Designing a minibinder against an HPr family phosphocarrier

The target is an HPr family phosphocarrier from Cardiobacteriaceae.

Target sequence: MQEKNLTLNNPSGLHARPAKDFVQLAKGFEANVTIVKDGNEYNGKSLMKLLQAGLSKGDQLVLKTDGADEADALEKLADYITNLAE

Starting binder sequence: SEEAWEELLEILERRGERAEALALFADREFGERFLRRAARRGFSVEEIARRLSDERVREEIYRELERAGRRNPGMTSEEAFEVIFRVLRRH

Predicted starting complex, target first:
């Protein structure tokens, strides 16, 4: 299992459009993907769950990956969040 | 049930909206839980498929889930289903 602390810096956070893109990217990995915000865990492969998290600009989260490809998953998914422009 | 899930997939496939509509559900078992609860609320599989095929309905669901999650960070899956049902009922 690997994890990384991230802060959402983009104006819109991880709302519907970027959340859908994140989920699609996450589903491409074998590893389990979890986002932790304020002590609540959200399945990173579930759009319904990610939308419930309400991830907005300024939110701090922990991205967790656990599985055979956890290192690659963490790198790619964290890069996606970090490079969000909108 | 398994039959309900397969019926939903078939209808969504015919409408060309399968991928977009199924993005809400993490997996088949989660979707079957949703459909069982929807049946108890009086929704047919065809009604659900039709509404989930409409992008405007999906966008409203997304907005309402985000709004509800901000008010209730510990919201359960069943509570999220109820949010979705409220949107579906409007359409």

All structures and outcomes here come from computation, and none has been measured in the laboratory.

Problem 1. The starting binder is the first baseline, the design a mutation must beat. In its helix 5, Glu66 touches target His15 and Leu51 and hydrogen-bonds to the backbone of target Ala16. Would the Glu66→Arg variant be expected to bind less well than the baseline?

Solution. No; it would be expected to bind better, and it becomes the baseline. Arg66 hydrogen-bonds to target Ser56 and to the target backbone at Leu14 and Leu55, while resting against His15 and Gly54. Its long, donor-rich side chain probably suits the backbone oxygens of these target loops.

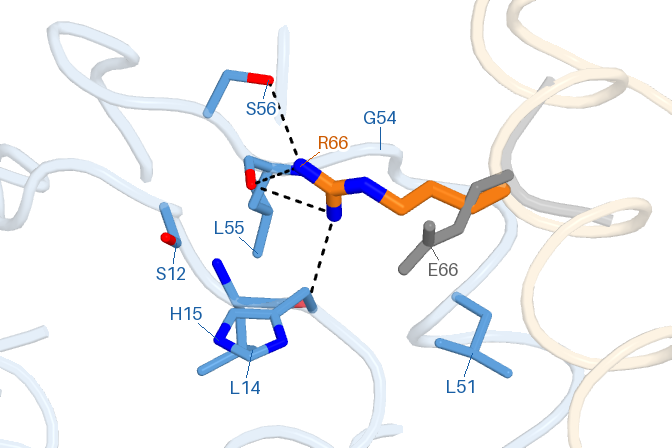
Glu66→Arg, with the old side chain in gray, the new one in orange, and target residues including Leu14, His15, Leu55 and Ser56 in blue. Throughout, dashed lines are the polar contacts of just the one model drawn; a bond that most other predictions lack is treated as absent in the text.

Problem 2. Arg66→Ser shortens the binder side chain that now reaches the target loops around Leu14 and Leu55. How does this variant stack up against the baseline on predicted binding?

Solution. Far behind it, so Arg66 stays. Ser66 only grazes target His15, Ala16 and Leu51, and the binder shifts, picking up contacts with target Leu47 and Lys49. Serine appears too short to bridge the loops.

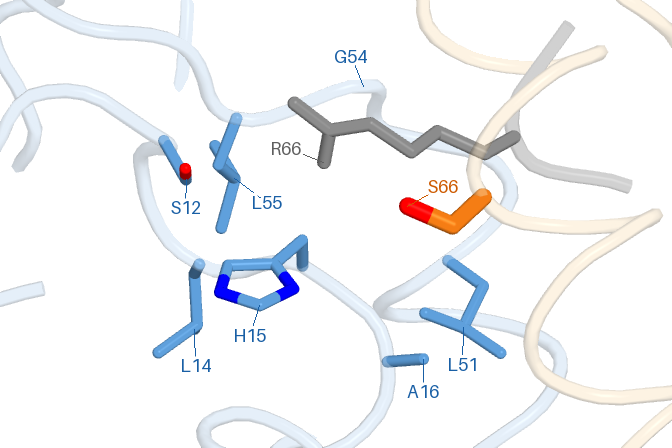
Arg66→Ser, shown with target Leu14, His15, Ala16, Leu51 and Leu55.

Problem 3. Ser77, in binder helix 6, hydrogen-bonds to target Lys49. Is the Ser77→Trp variant predicted to be worse at binding than the baseline?

Solution. Yes, it is predicted to be worse, and Ser77 stays. Trp77 loses the hydrogen bond and only brushes the lysine. The bulky ring seems to offer this charged neighbour little in return.

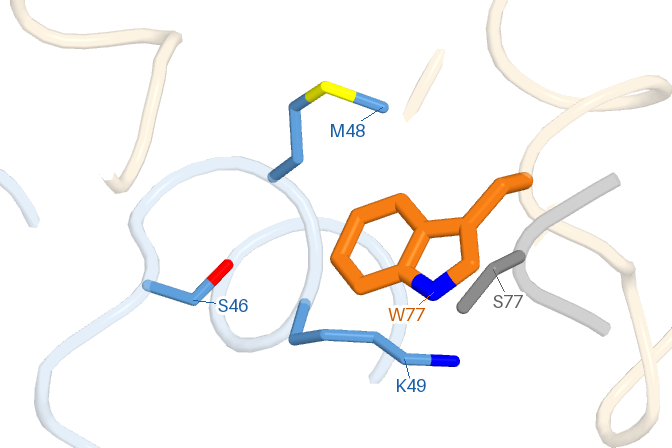
Ser77→Trp, shown with target Ser46, Met48 and Lys49.

Problem 4. Phe30, in binder helix 3, lies against target Met48. In what direction, if any, would Phe30→Val move predicted binding?

Solution. It stays about where it was, and the baseline is unchanged. Val30 hardly reaches the methionine, while the backbones of binder Leu22, Ala23 and Leu24 gain hydrogen bonds to target Lys27, Leu47 and Ser46, respectively. Either the ring contributes little or these bonds may offset its loss.

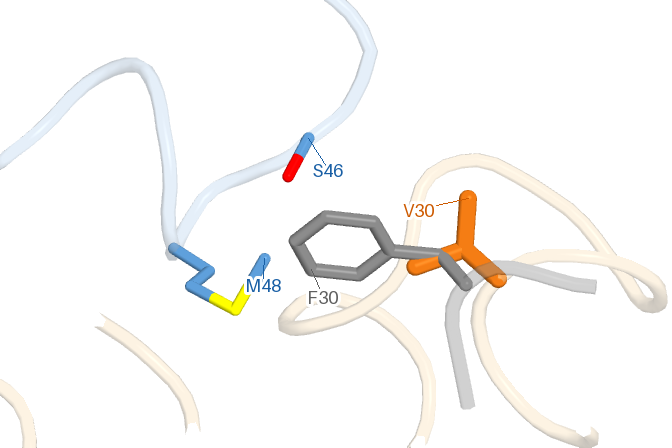
Phe30→Val, shown with target Ser46 and Met48.

Problem 5. This round returns to binder Ser77 and its hydrogen bond to target Lys49. Is the Ser77→Glu variant expected to be a stronger binder?

Solution. No, it is expected to bind about as well, and it is not kept. Glu77 makes only glancing contact with target Met48 and Lys49, and binder Arg66 gains a hydrogen bond to the backbone of target Ser12. A negative charge near the lysine may make up for the lost serine bond in a way tryptophan cannot.

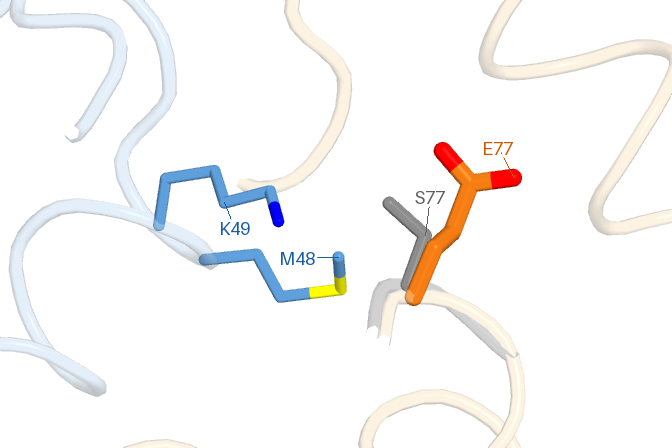
Ser77→Glu, shown with target Met48 and Lys49.

Problem 6. Phe30→Tyr adds a hydroxyl to the binder ring that lies against target Met48. Would this variant be expected to bind less well than the baseline?

Solution. No, comparable binding is expected, and the baseline stands. Tyr30 touches target Met48 and Lys49, and binder Leu24 and Arg66 gain hydrogen bonds to the target backbone at Met48 and Ser12, respectively. The contacts do not explain why these additions bring no gain.

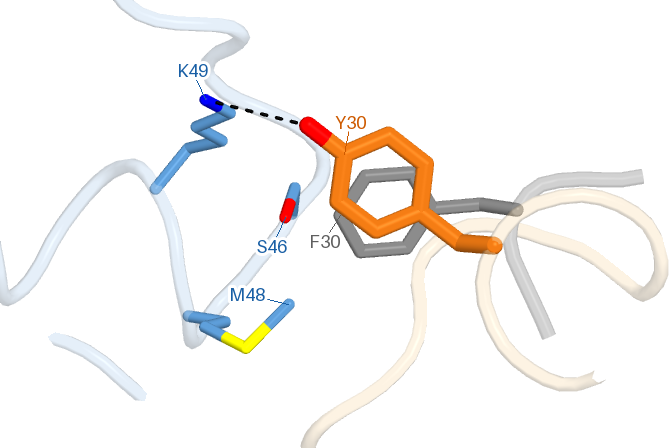
Phe30→Tyr, shown with target Ser46, Met48 and Lys49.

Problem 7. Gly69, in binder helix 5, lightly touches target Gln52. How does the Gly69→Thr variant stack up against the baseline on modelled binding?

Solution. Far behind it, so Gly69 stays. The variant cannot be placed reliably on the target, leaving no new contacts to interpret. Possibly the helix passes so close to the target here that a branched side chain has no room.

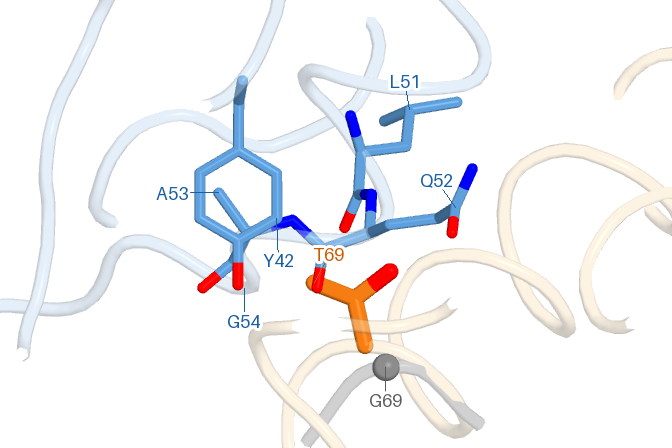
Gly69→Thr, superimposed on the earlier design's pose, with target Tyr42, Leu51, Gln52, Ala53 and Gly54.

Problem 8. Met75, in a binder loop, rests on target Gln52. Is the Met75→Ile variant computed to be worse at binding than the baseline?

Solution. Yes, computed binding is worse, and Met75 stays. Ile75 still touches the same glutamine, so the contacts do not account for the loss. Flexible methionine may simply fit the surface better than shorter, branched isoleucine.

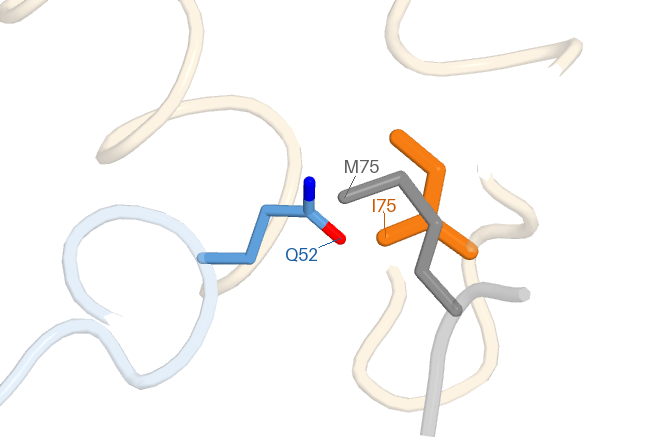
Met75→Ile, shown with target Gln52.

Problem 9. Tyr62, in binder helix 5, lies across target Ala16, Lys20, Leu47 and Leu51. In what direction, if any, would Tyr62→Asp move predicted binding?

Solution. Steeply downward, so Tyr62 stays. No trustworthy bound arrangement emerges for the variant. A small, charged aspartate probably cannot cover this largely nonpolar patch, and burying it there would mean stripping away tightly held water.

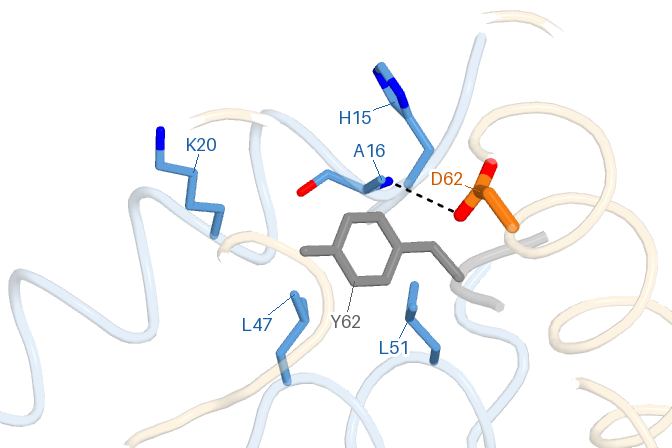
Tyr62→Asp, shown with target Ala16, Lys20, Leu47 and Leu51.

Problem 10. Binder Phe30 still lies against target Met48. Is the Phe30→Glu variant predicted to be a stronger binder?

Solution. Yes, it is predicted to be far stronger, and it becomes the baseline. Glu30 keeps contact with the methionine and hydrogen-bonds to target Ser46. The backbones of binder Leu22 and Ala23 bond to target Lys27 and Leu47, and binder Glu20 replaces Tyr62 in packing against target Lys20. Valine at position 30 gains those backbone bonds without benefit, so the carboxylate's bond to the serine is the likelier cause.

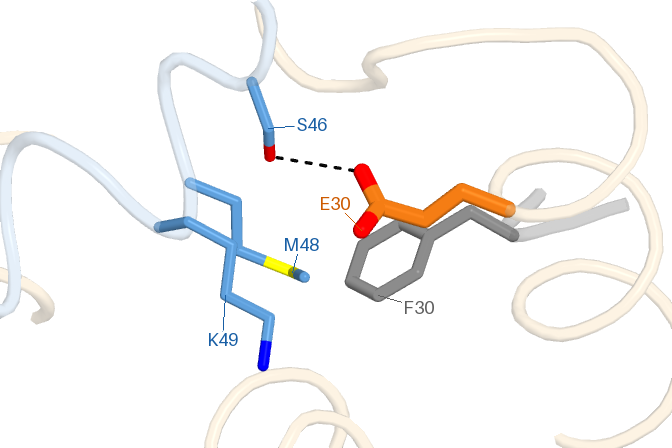
Phe30→Glu, shown with target Ser46, Met48 and Lys49.

Problem 11. Ala26, in a binder loop, sits against target Lys45 and Ser46. Would the Ala26→Tyr variant be expected to bind less well than the baseline?

Solution. No, comparable binding is predicted, and Ala26 stays. Tyr26 touches the same residues. Binder Phe25, Tyr62 and Arg70 gain packing, while binder Glu20, Leu22 and Ala23 lose the contacts acquired in the previous round. The ring seems to be accommodated through a roughly even trade.

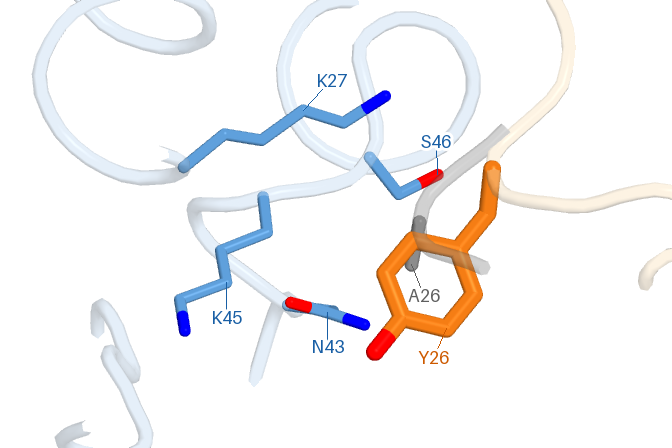
Ala26→Tyr, shown with target Lys27, Asn43, Lys45 and Ser46.

Problem 12. Ala26→Pro changes the same binder alanine beside target Lys45 and Ser46. How does this variant stack up against the baseline on predicted binding?

Solution. Behind it, so Ala26 stays. Pro26 touches target Ser46 but no longer Lys45. The losses elsewhere match those seen with tyrosine, so the difference may lie in the missing lysine contact or in proline's rigid backbone.

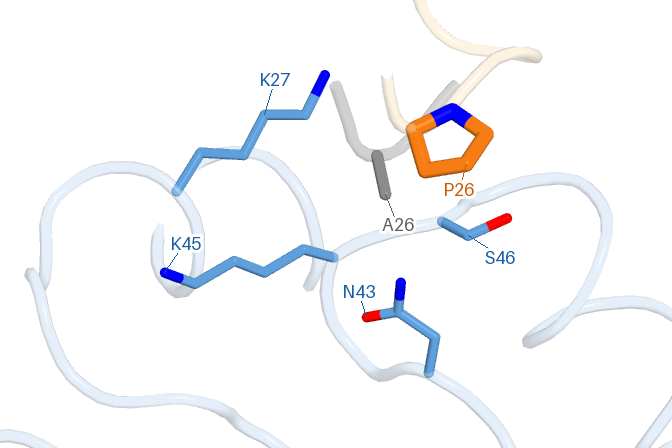
Ala26→Pro, shown with target Lys27, Asn43, Lys45 and Ser46.

Problem 13. Leu22, in binder helix 2, hydrogen-bonds through its backbone to target Lys27. Is the Leu22→Glu variant expected to be worse at binding than the baseline?

Solution. No, they are expected to be comparable, and Leu22 stays. Glu22 only skims the lysine and forms no salt bridge. This position seems to contribute little, even when given the opposite charge to its neighbour.

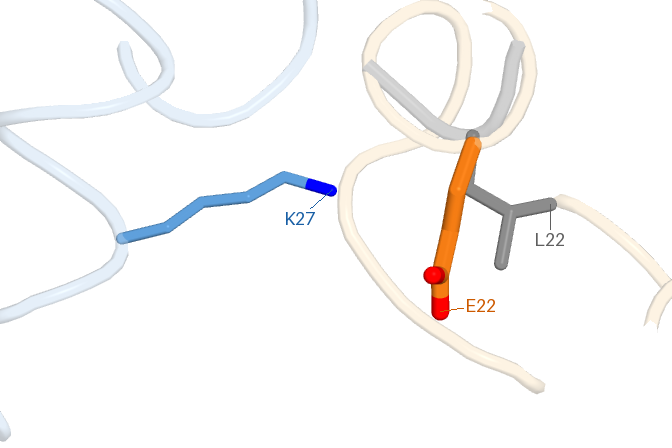
Leu22→Glu, shown with target Lys27.

Problem 14. Ala23, in binder helix 2, shares a backbone-to-backbone hydrogen bond with target Leu47. In what direction, if any, would Ala23→Leu move predicted binding?

Solution. Upward, and the variant becomes the baseline. Leu23 keeps the bond and nestles against target Lys20, Gln24 and Leu47, probably filling space that alanine leaves empty. Target Lys20 also gains a salt bridge from binder Glu59 and packing from binder Tyr62, and binder Arg70 meets target Gly54. Binder Glu20 loses its packing, and binder Leu22 its backbone bond.

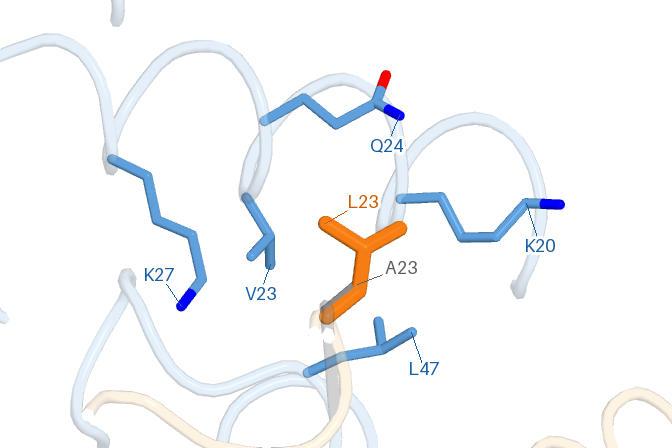
Ala23→Leu, shown with target Lys20, Val23, Gln24, Lys27 and Leu47.

Problem 15. Binder Ala26 now hydrogen-bonds through its backbone to target Lys27, besides touching target Lys45 and Ser46. Is the Ala26→Asp variant predicted to be a stronger binder?

Solution. No, it is predicted to be weaker, and Ala26 stays. Asp26 touches and hydrogen-bonds to target Ser46 but loses contact with both lysines. Binder Leu23 also lets go of target Leu47, and binder Leu24 loses its backbone bond to target Ser46. The new bond apparently comes at the expense of the surrounding fit.

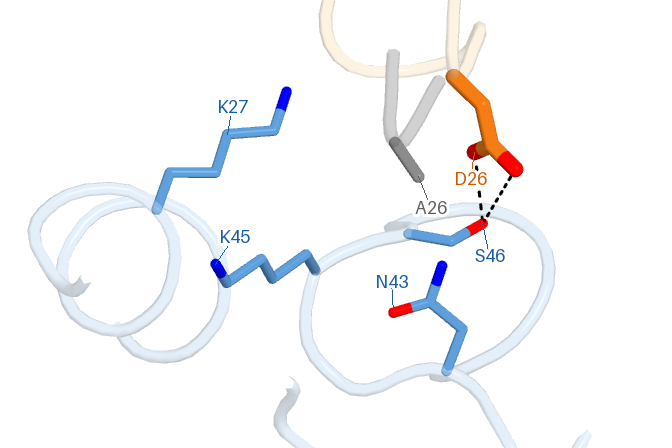
Ala26→Asp, shown with target Lys27, Asn43, Lys45 and Ser46.

Problem 16. Leu65, in binder helix 5, presses against target Met48 and Leu51. Would the Leu65→Lys variant be expected to bind less well than the baseline?

Solution. Yes, it is predicted to show much weaker binding, and Leu65 stays. Lys65 still touches target Met48 and hydrogen-bonds to target Gln52, but leaves target Leu51. The methionine also trades contact with binder Ala80 for binder Phe25. A hydrogen bond probably cannot repay the cost of bringing a charge into this hydrophobic cluster.

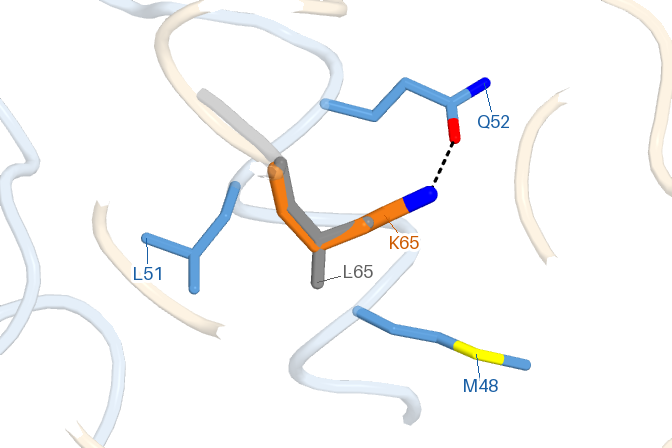
Leu65→Lys, shown with target Met48, Leu51 and Gln52.

Problem 17. Glu20, in binder helix 2, forms a salt bridge with target Lys20. How does the Glu20→Asp variant stack up against the baseline on computed binding?

Solution. Roughly level, and Glu20 stays. The shorter Asp20 loses the bridge and makes only faint contact with target Gln24. The bridge may be dispensable because binder Glu59 also pairs with that lysine.

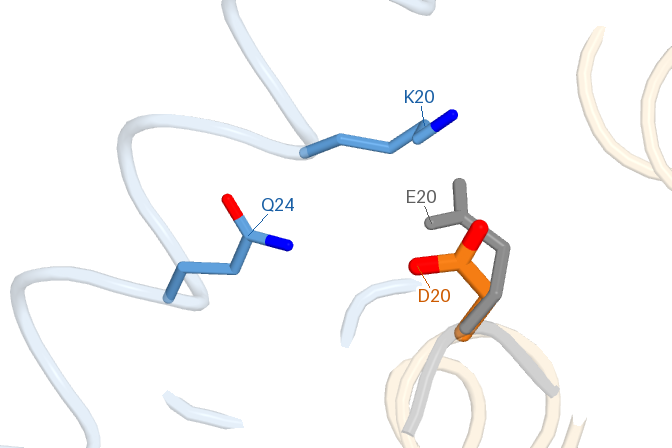
Glu20→Asp, shown with target Lys20 and Gln24.

Problem 18. Leu24, in binder helix 2, leans on target Met48, and its backbone hydrogen-bonds to target Ser46 and Met48. Is the Leu24→Tyr variant predicted to be worse at binding than the baseline?

Solution. Yes, it is predicted to be far worse, and Leu24 stays. Tyr24 keeps those bonds and also bonds to the backbone of target Leu47, but its packing moves from the methionine to that leucine. Despite gains elsewhere, binder Glu59 and Tyr62 lose target Lys20, and binder Arg70 loses target Gly54. The larger ring probably fits poorly beside the methionine and unsettles the contacts of helix 5.

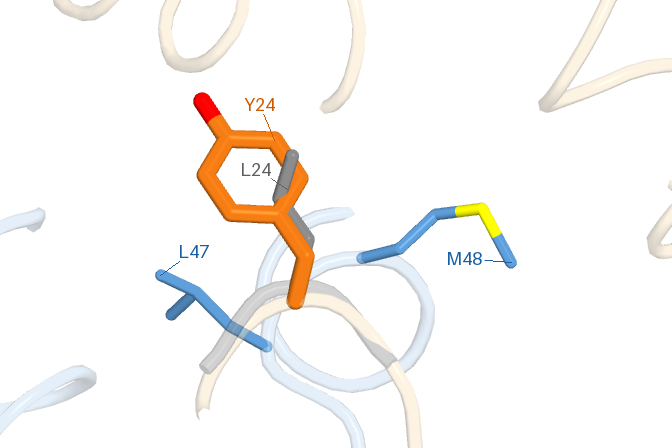
Leu24→Tyr, shown with target Leu47 and Met48.

The best design overall comes from round 14 and carries Ala23→Leu, Phe30→Glu and Glu66→Arg. It is predicted to bind far better than the starting binder, and its interface is modelled with confidence.

Final binder sequence: SEEAWEELLEILERRGERAEALLLFADREEGERFLRRAARRGFSVEEIARRLSDERVREEIYRELRRAGRRNPGMTSEEAFEVIFRVLRRH

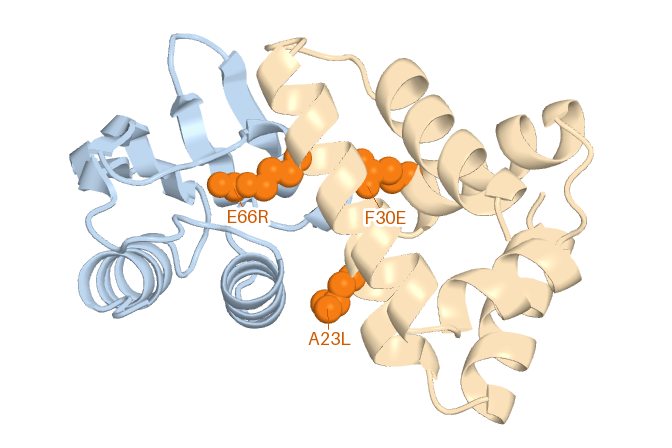
The whole final complex, with the target in pale blue, the binder in pale orange, and the side chains that differ from the start as orange spheres.

The predictions favor a binder that covers target Leu47, Met48 and Leu51 with well-fitting hydrophobic or aromatic side chains. Binder Leu23, Leu24, Tyr62 and Leu65 do this, while binder Ala80, Phe81 and Ile84, which are untested, also surround the methionine. Around this core, the predictions favor polar side chains that reach specific partners: glutamate at binder position 30 for target Ser46, and arginine at 66 for the target backbone at Leu14 and Leu55. They also favor keeping binder Gly69 and Met75, and a residue at 26, such as alanine, that stays in touch with target Lys45.

On the binder, aspartate at 20, glutamate at 22 or 77, and tyrosine at 26 appear tolerated but bring no gain. The predictions argue against proline or aspartate at 26, isoleucine at 75 and tryptophan at 77. They argue most strongly against charge in the core (aspartate at 62 or lysine at 65), added bulk where the fit seems tight (tyrosine at 24 or threonine at 69), and a side chain as short as serine at 66.